# Substitutions in an antibody Fv against a DUF2267 domain-containing protein

Target, a DUF2267 domain-containing protein from the Rhizobium/Agrobacterium group: MPMPLEYRQASADFDAFMKDLVATSMLTSSHQAYTMLQAVLQVFRRRLTAAEAISFANVLPPVLRAIFVSDWDVESPRVPFAQRDALMKEVRAFRHEHNLSTETAIEEVTSTIRRHVDPAAFDRVMKTLSDEARGFWSMGSV

Starting Fv, numbered sequentially along each chain: VH: QVQLQESGPGLVKPSETLSLTCTVSGFIGIGTLTHWVRQAPGKGLEWLGVINYSGKTKYNTPFTSRLTISVDTSKNQFSLKLSSVTAADTAVYYCAREEDNSLKHWGQGTLVTVSS VL: EIVLTQSPDFQSVTPKEKVTITCRASQSVGRQLHWYQQKPDQSPKLLIKHASTLLSGIPSRFSGSGSGTDFTLTINSLEAEDAATYYCQQYFQIRTTFGQGTKLEIK

Predicted structure:
């Protein structure tokens, strides 16, 4: 196969991801779920160097990879990781006029992403990142 | 083909708890949502609530204090409990599976009568 | 809460006539509006999803239109088997609601 299968299936894989995320979050449209996904990804991205962000992006499905790096000003100041409550406030404040992110958005995006990536590859990249970065995508007791 | 079937007692005394089970044949998995809807005799459809695979719920506002919806994925079953029932809770109760944000698959319904 | 108001509540109809049922939402629901048919002593049956998408196996005489707040279900050349109660449903919000229903009877 001269082209990776993931690119041939990218649209179908993204549709499946979004259907899963909509049902997991109990949002009522893919548009609402997209804004939540975007918010969670951007809150995480702000804490990464460009090299870390590329490493993380490489384990995402192709469309999520594109969303993760889209509209990124790599020269923006990096911010430190914060407690989960503060991270959730940032997620819900993202595009606040149109953002219907749930109170558990990071957890819902995390569980959905983990179902749609190669778990070994994801864990391998997580080991190369900080403890706080790993904690961001931790399901805790789930 | 997904099929749903409601079961439970057809008669419940006032002030007691109405308890129903929805048994699903076919796939229950991540990304599925199951709804409960009721219909009083001669009346319209009334949405009660929804549950996802992981047990997260949303309830219709008037029922939030009396309604519990739960799931047992090992048995392919969803449950509904409505506490402190009155004659106004007499209805046919349906479970329905959502597909593409619409209620495509419905059970046959079960009549529950609240009477002394 | 999004209230759906159907019109008419009841209509006595002659076979082969065109029938139009309307649903008005109290606020915009985009295209997140669905139509159901319910015959006596039967479960509701999904006819049309997302305002205008006809389900597989539903006769082509059924059609839906509208977006935002004003929606229409049309039965083009009514048949006797179409005598039923019809409901619209919005699923723009997770707390979904149904219209009050429109009953069609055969004259």
């Amino acid at each position: 196969m001269p082209m990776p299968l993931e690119y041939r299936q990218a649209s179908a894989d993204f549709d499946a991801f979004m259907k899963d995320l909509v049902a997991t979050s109990m949002l009522t449209s893919s548009h609402q779920a997209y804004t939540m996904l975007q918010a969670v990804l951007q809150v995480f991205r702000r804490r990464l160097t460009a090299a870390e962000a590329i490493s993380f992006a490489n384990v995402l499905p192709p469309v999520l990879r594109a969303i993760f790096v889209s509209d990124w000003d790599v020269e923006s100041p990096r911010v430190p990781f914060a407690q989960r409550d503060a991270l959730m406030k940032e997620v819900r404040a993202f595009r606040h006029e149109h953002n219907l992110s749930t109170e558990t958005a990071i957890e819902e995006v995390t569980s959905t992403i983990r179902r749609h990536v190669d778990p070994a590859a994801f864990d391998r990249v997580m080991k190369t990142l900080s403890d706080e970065a790993r904690g961001f995508w931790s399901m805790g007791s789930v | 083909q997904v099929q749903l079937q409601e079961s439970g007692p057809g008669l419940v005394k006032p002030s007691e708890t109405l308890s129903l089970t929805c048994t699903v044949s076919g796939f229950i998995g991540i990304g599925t949502l199951t709804h409960w809807v009721r219909q009083a005799p001669g009346k319209g459809l009334e949405w009660l609530g929804v549950i996802n695979y992981s047990g997260k719920t949303k309830y219709n506002t008037p029922f939030t204090s009396r309604l519990t919806i739960s799931v047992d994925t090992s048995k392919n079953q969803f449950s509904l409990k409505l506490s402190s029932v009155t004659a106004a809770d007499t209805a046919v109760y349906y479970c329905a599976r959502e597909e593409d944000n619409s209620l495509k698959h419905w059970g046959q319904g079960t009549l529950v009568t609240v009477s002394s | 809460e999004i209230v759906l108001t159907q019109s008419p509540d009841f209509q006595s109809v002659t076979p082969k006539e065109k029938v139009t049922i309307t649903c008005r939402a109290s606020q915009s629901v985009g295209r997140q509006l669905h139509w159901y048919q319910q015959k006596p002593d039967q479960s509701p049956k999904l006819l049309i999803k997302h305002a205008s998408t006809l389900l597989s196996g539903i006769p082509s005489r059924f059609s839906g239109s509208g977006s935002g707040t004003d929606f229409t279900l049309t039965i083009n050349s009514l048949e006797a088997e179409d005598a039923a109660t019809y409901y619209c449903q919005q699923y723009f919000q997770i707390r979904t609601t149904f219209g009050q229903g429109t009953k069609l009877e055969i004259k």

All structures and outcomes described here were predicted by computation, and none was measured in a laboratory.

## H:L33->I and H:K56->Y

The first trial combined the heavy-chain substitutions H:L33->I and H:K56->Y, and predicted affinity worsened. In CDR-H1, H:L33 had rested against A23 and M26 of the target, whose residues carry no prefix here. In CDR-H2, H:K56 had touched M26, hydrogen-bonded to the S25 backbone and formed a salt bridge with E108, which tyrosine cannot do. The variant had no reliable pose, and the starting design remained the current lead.

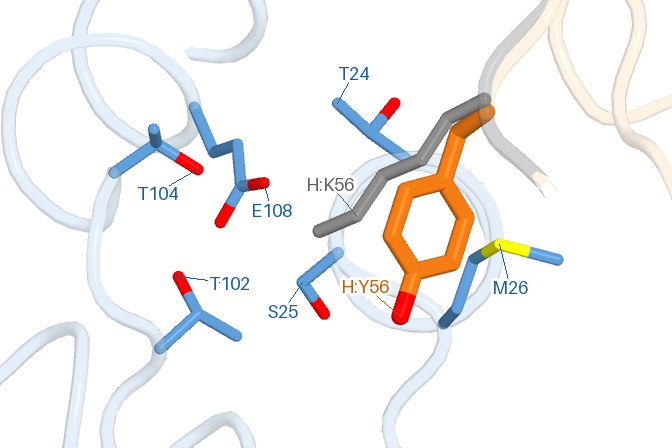
H:K56->Y overlaid on the earlier pose near S25, M26 and E108, with the old side chain gray, the new one orange and target residues blue. The close-ups each come from a single predicted structure, whose polar contacts are dashed; the text counts only contacts that most of the models share.

## H:K56->F and L:Q32->S

Predicted affinity for the variant with H:K56->F and the light-chain substitution L:Q32->S went down. Phenylalanine removed the charge facing E108, while serine shortened a CDR-L1 side chain that had hydrogen-bonded to the T28 backbone. Either could have mattered, but the variant could not be placed with confidence and was discarded.

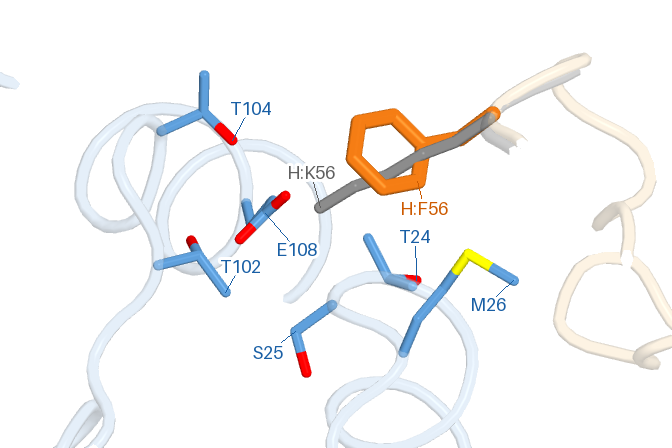
H:K56->F overlaid on the earlier pose near S25, M26 and E108.

## H:G29->S and H:G31->T

Together, H:G29->S and H:G31->T seemed to enhance modelled affinity. In CDR-H1, H:G31 had only grazed D20 and A23, whereas threonine settled against the helical residues K19 and D20. Neither H:G29 nor H:S29 made a lasting contact. Elsewhere, H:K58 met M26 and H:N101 gained a hydrogen bond to the T28 backbone. Replacing two glycines may have steadied the loop, although neither substitution could be credited alone. Both entered the current lead.

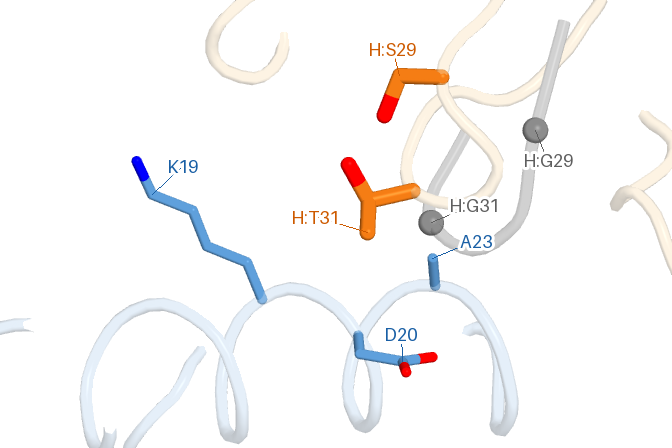
H:G31->T and H:G29->S with target residues K19, D20 and A23.

## H:I30->R

All told, the H:I30->R variant was predicted to bind more strongly, and it became the current lead. The CDR-H1 isoleucine had been only brushing D20, A23 and R115. Arginine lay against R115, and L:Y91 regained a contact with T28. Two nearby positive charges would normally repel, but flat guanidinium groups can stack, which offered one possible explanation.

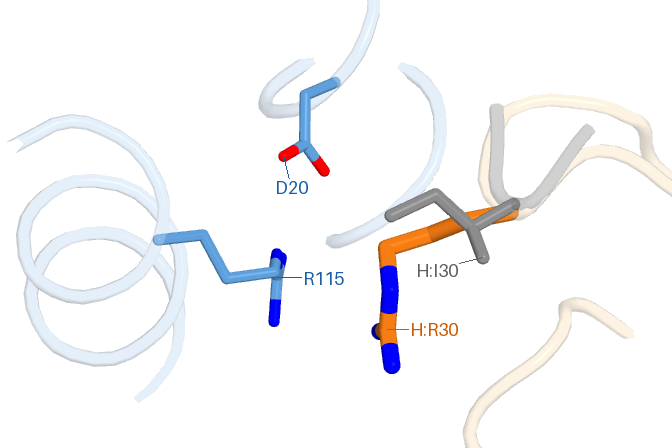
H:I30->R beside target residues D20 and R115.

## L:Q32->N

Following L:Q32->N, computed affinity stayed near that of the current lead. By this stage the CDR-L1 glutamine had no persistent contact, and the shorter asparagine only skimmed T28, so there was apparently little to gain or lose. Glutamine was retained.

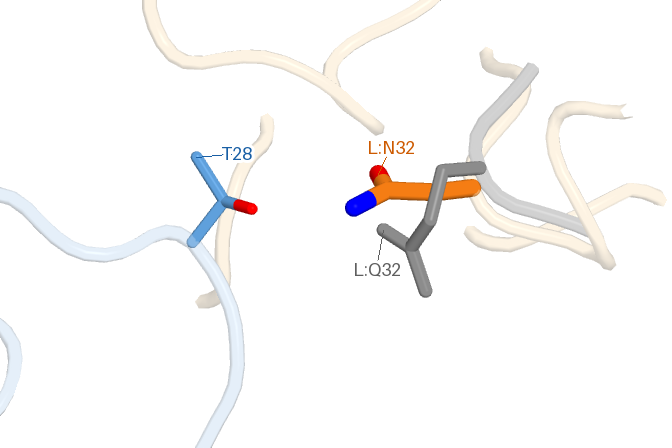
L:Q32->N beside target residue T28.

## H:R30->K and H:K58->F

Predicted binding after H:R30->K and H:K58->F was worse than that of the current lead. H:K30 kept the positive charge but lost touch with R115. In CDR-H2, H:F58 lay against M26 as lysine had, and L:Q32 recovered its bond to the T28 backbone. The lost arginine contact was a plausible cause, although the pairing left this unproven. Neither substitution was kept.

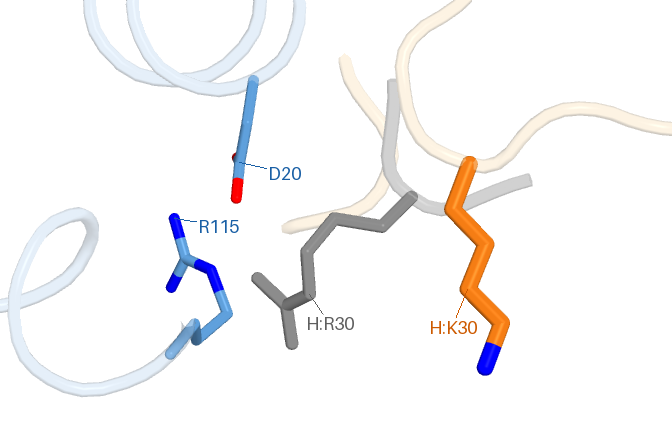
H:R30->K with target residues D20 and R115.

## H:I51->L and L:Y91->N

This trial introduced H:I51->L and L:Y91->N, and predicted affinity worsened sharply. The CDR-H2 substitution gave up only a marginal contact with M26. In CDR-L3, the small, polar asparagine failed to replace tyrosine against T28, and L:I94 also lost its hold on that residue. Uncovering T28 seemed the likelier explanation, and the pair was rejected.

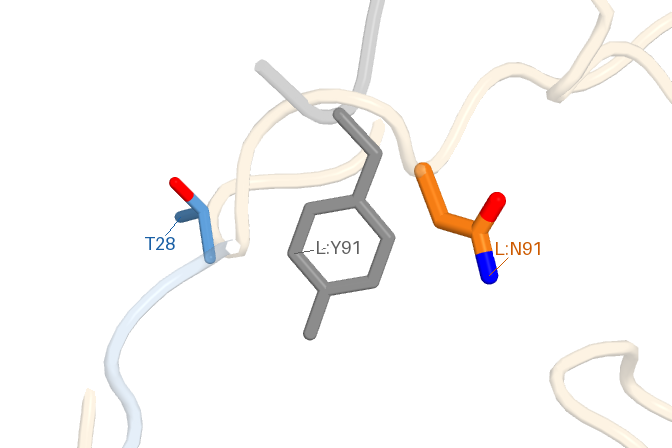
L:Y91->N with target residue T28.

## H:T31->E

Predicted affinity for the H:T31->E variant went down. Glutamate sat against K19 and D20 as threonine had, so the contacts alone did not explain the decline. It formed no salt bridge with K19, and its negative charge may have been unwelcome beside D20. Threonine stayed in CDR-H1.

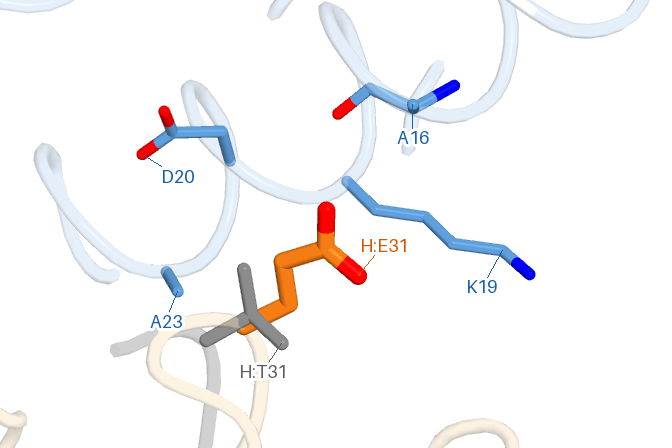
H:T31->E with target residues A16, K19, D20 and A23.

## H:R30->S and L:Y91->F

The combination of H:R30->S and L:Y91->F seemed to diminish computed affinity greatly. Serine lost the R115 contact and merely brushed A23, while phenylalanine, lacking the tyrosine hydroxyl, kept only a faint contact with T28. Two separate parts of the interface thus loosened at once, and their shares of the loss could not be separated. The current lead was unchanged.

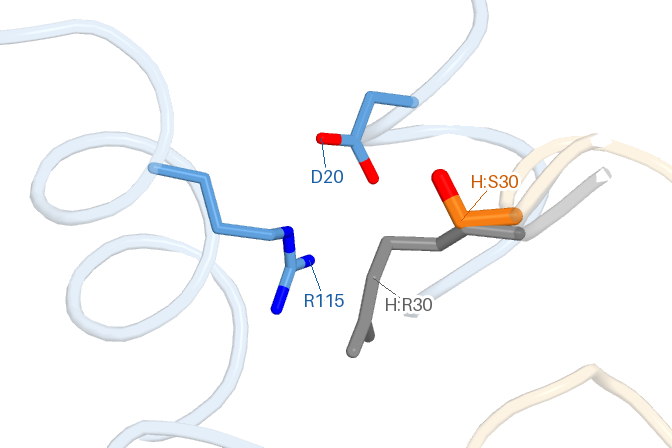
H:R30->S with target residues D20 and R115.

## H:K56->S

Overall, the H:K56->S variant was predicted to bind more weakly. Short and uncharged, serine lost the E108 salt bridge and the S25 backbone bond, and scarcely reached M26. H:L33 also came away from M26, and a renewed bond from L:Q32 to the T28 backbone did not compensate. Lysine was kept, its length and charge apparently suiting a site between a methionine and a glutamate.

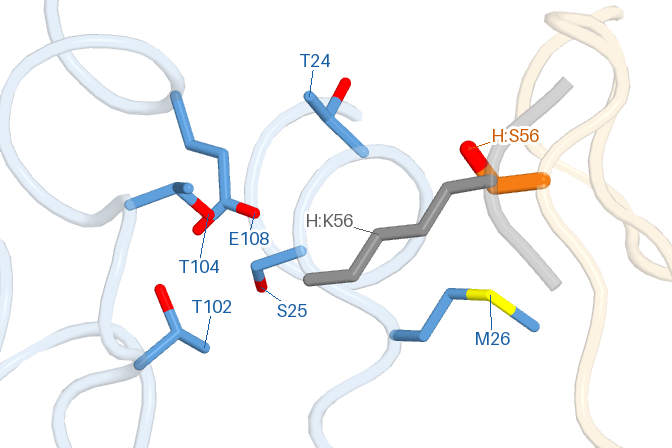
H:K56->S with target residues S25, M26 and E108.

## H:V50->W and L:Y91->K

Following H:V50->W and L:Y91->K, modelled affinity decreased steeply relative to the current lead. H:V50 in CDR-H2 had adjoined M26, and L:Y91 had covered T28. Tryptophan may have crowded the methionine, and a flexible, charged lysine may have been a poor replacement for the aromatic ring. Without a trustworthy pose, both ideas remained conjecture. The variant was dropped.

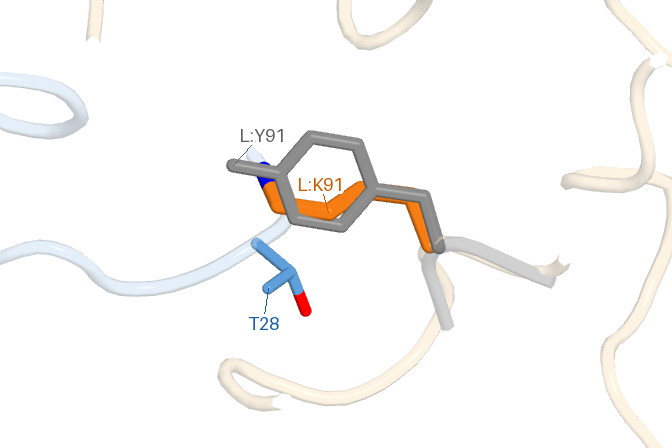
L:Y91->K overlaid on the earlier pose beside target residue T28.

## H:K104->P and L:I94->V

After H:K104->P and L:I94->V, binding was predicted to be worse than that of the current lead. Neither lysine nor proline engaged the target from this CDR-H3 position. In CDR-L3, L:I94 had spanned M26 and T28, but valine, one carbon smaller, hardly reached either, and L:Y91 lost its T28 contact too. This suggested a cost from looser packing, though the proline could also have contributed. Neither was carried forward.

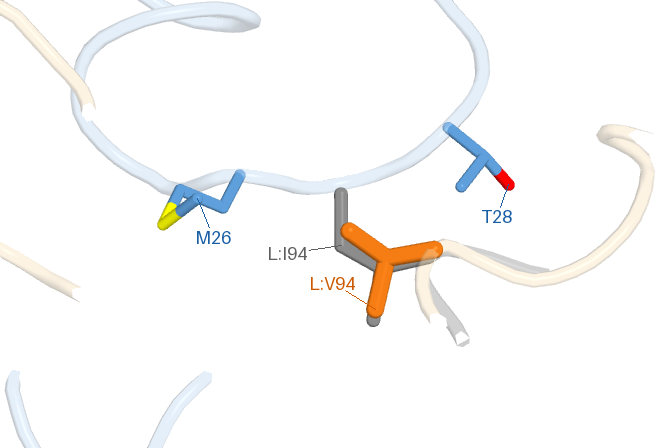
L:I94->V with target residues M26 and T28.

## H:K58->E and H:K104->P

With H:K58->E and H:K104->P in place, predicted affinity worsened. Glutamate still lay against M26 and proline again made no stable contact, so the contacts offered no explanation. The charge reversal in CDR-H2 or a backbone constraint in CDR-H3 might have been responsible. Both lysines were retained.

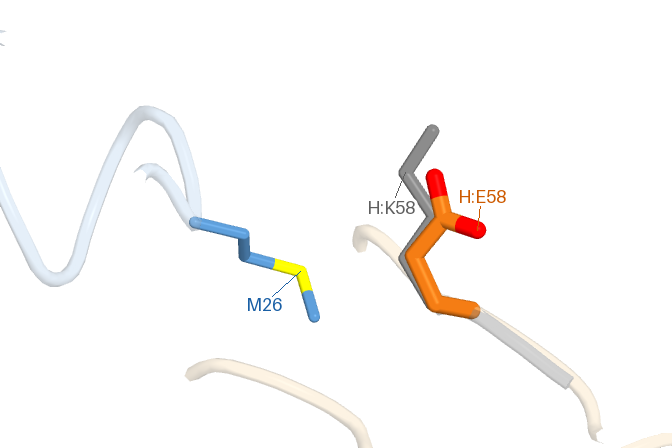
H:K58->E beside target residue M26.

## H:S54->D and H:S102->P

Predicted affinity for the variant carrying H:S54->D and H:S102->P went up. Neither serine had consistently touched the target. The CDR-H2 aspartate now grazed T24, while the CDR-H3 proline still had no lasting contact. L:Q32 regained its bond to the T28 backbone, but H:T31 lost its D20 contact and H:K56 its bond to S25. These mixed shifts did not clearly account for the gain, which might have reflected a stiffer CDR-H3 or altered local charge. Both substitutions joined the current lead.

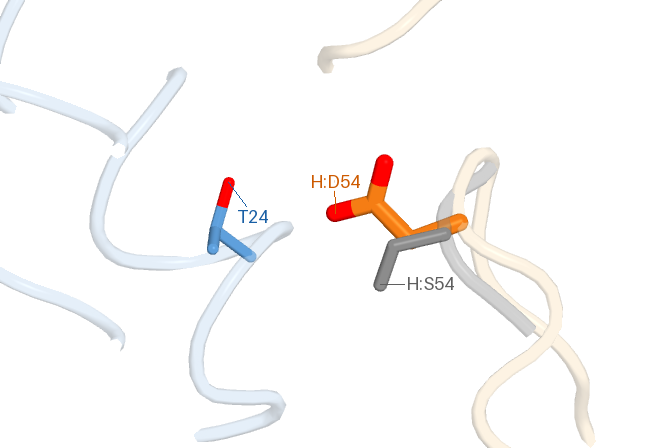
H:S54->D beside target residue T24.

## H:R30->Y

H:R30->Y seemed to diminish modelled affinity. Tyrosine leaned on D20 instead of R115, and H:T31 also returned to D20. Contact with this aspartate was apparently no substitute for the pairing of the two arginines, and H:R30 stayed.

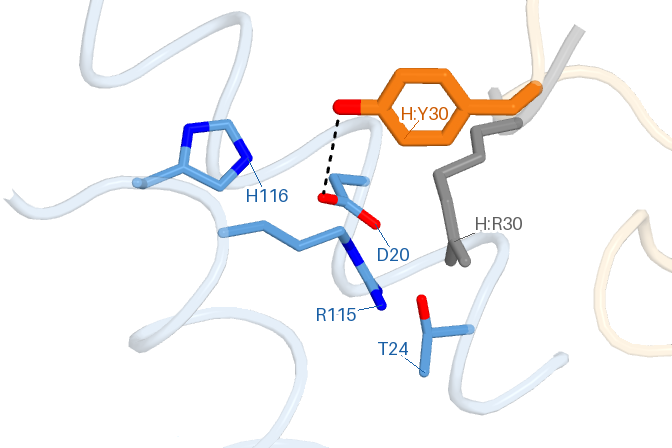
H:R30->Y with target residues D20, T24, R115 and H116.

## H:T31->G

On balance, the H:T31->G reversion was predicted to bind about as well as the current lead. Threonine had rested against K19, whereas glycine made only glancing contacts with K19, D20 and A23. The threonine side chain therefore appeared dispensable in this background, a reason not to assign it the earlier gain from replacing both glycines. The current lead kept H:T31.

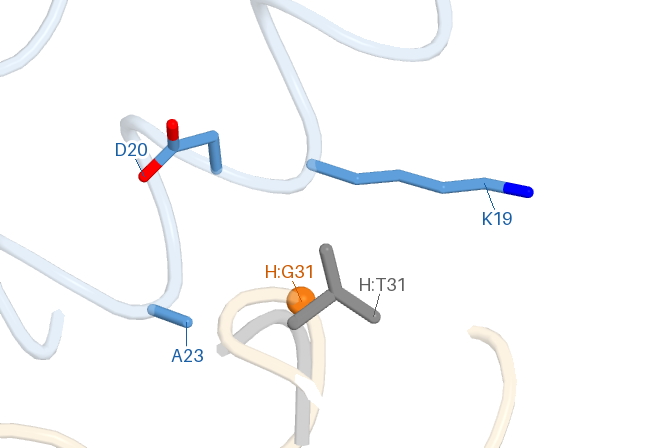
H:T31->G with target residues K19, D20 and A23.

## H:T32->F and H:N52->Y

Following H:T32->F and H:N52->Y, computed affinity fell far below that of the current lead. H:T32 in CDR-H1 had lightly touched A23, while H:N52 in CDR-H2 had hydrogen-bonded to the backbones of A23 and T24 and bordered M26. The Fv now adopted a different pose, with H:F32 against G140 and H:Y52 against E108. The earlier arrangement probably could not tolerate the added bulk, the loss of the asparagine bonds, or both. The pair was rejected.

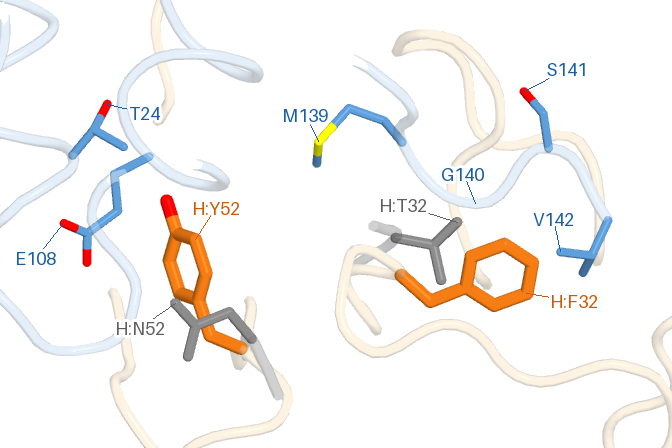
H:N52->Y and H:T32->F with target residues T24, E108 and G140, the old binder overlaid on the new pose.

## The final design

The best design carried H:G29->S, H:I30->R, H:G31->T, H:S54->D and H:S102->P. Its interface was modelled with confidence, and its predicted binding was far better than that of the starting Fv.

Final sequence: VH: QVQLQESGPGLVKPSETLSLTCTVSGFISRTTLTHWVRQAPGKGLEWLGVINYDGKTKYNTPFTSRLTISVDTSKNQFSLKLSSVTAADTAVYYCAREEDNPLKHWGQGTLVTVSS VL: EIVLTQSPDFQSVTPKEKVTITCRASQSVGRQLHWYQQKPDQSPKLLIKHASTLLSGIPSRFSGSGSGTDFTLTINSLEAEDAATYYCQQYFQIRTTFGQGTKLEIK

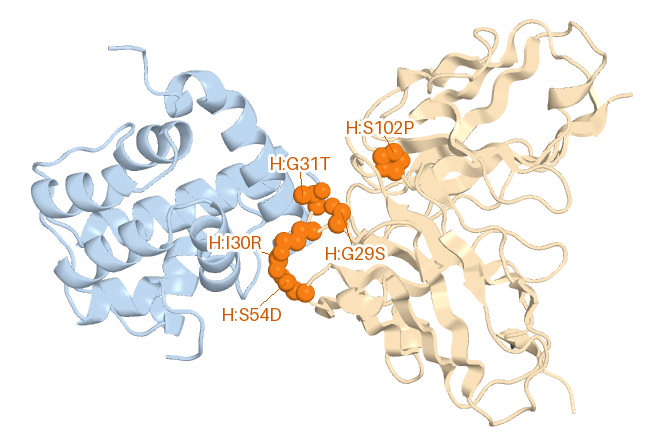
The whole final complex, with the target pale blue, the binder pale orange and side chains that differ from the start as orange spheres.

## What the predictions favored

The predictions favored a binder that enclosed the target's loop residues M26 and T28. Around M26 lay the aliphatic H:L33, H:V50 and L:I94, together with H:N52, H:K56 and H:K58. T28 was covered by L:Y91 and L:I94, with hydrogen bonds from H:N101, L:Q32 and the backbone of L:F92.

Single substitutions gave the clearest support to arginine at H:30, against R115 despite their like charges, and to a long, positive lysine at H:56, within reach of E108. Paired substitutions pointed less directly to tyrosine at L:91, isoleucine at L:94 and a compact, hydrogen-bonding asparagine at H:52. Serine at H:29 with threonine at H:31, and aspartate at H:54 with proline at H:102, were favored as pairs, although H:31 later tolerated glycine. L:32 tolerated asparagine.

The predictions argued against an acidic residue at H:31 beside D20, and against giving up H:R30 or H:K56. With the caution due to paired trials, they also disfavored bulky aromatics at H:50 or H:52 and side chains that loosened the packing around T28.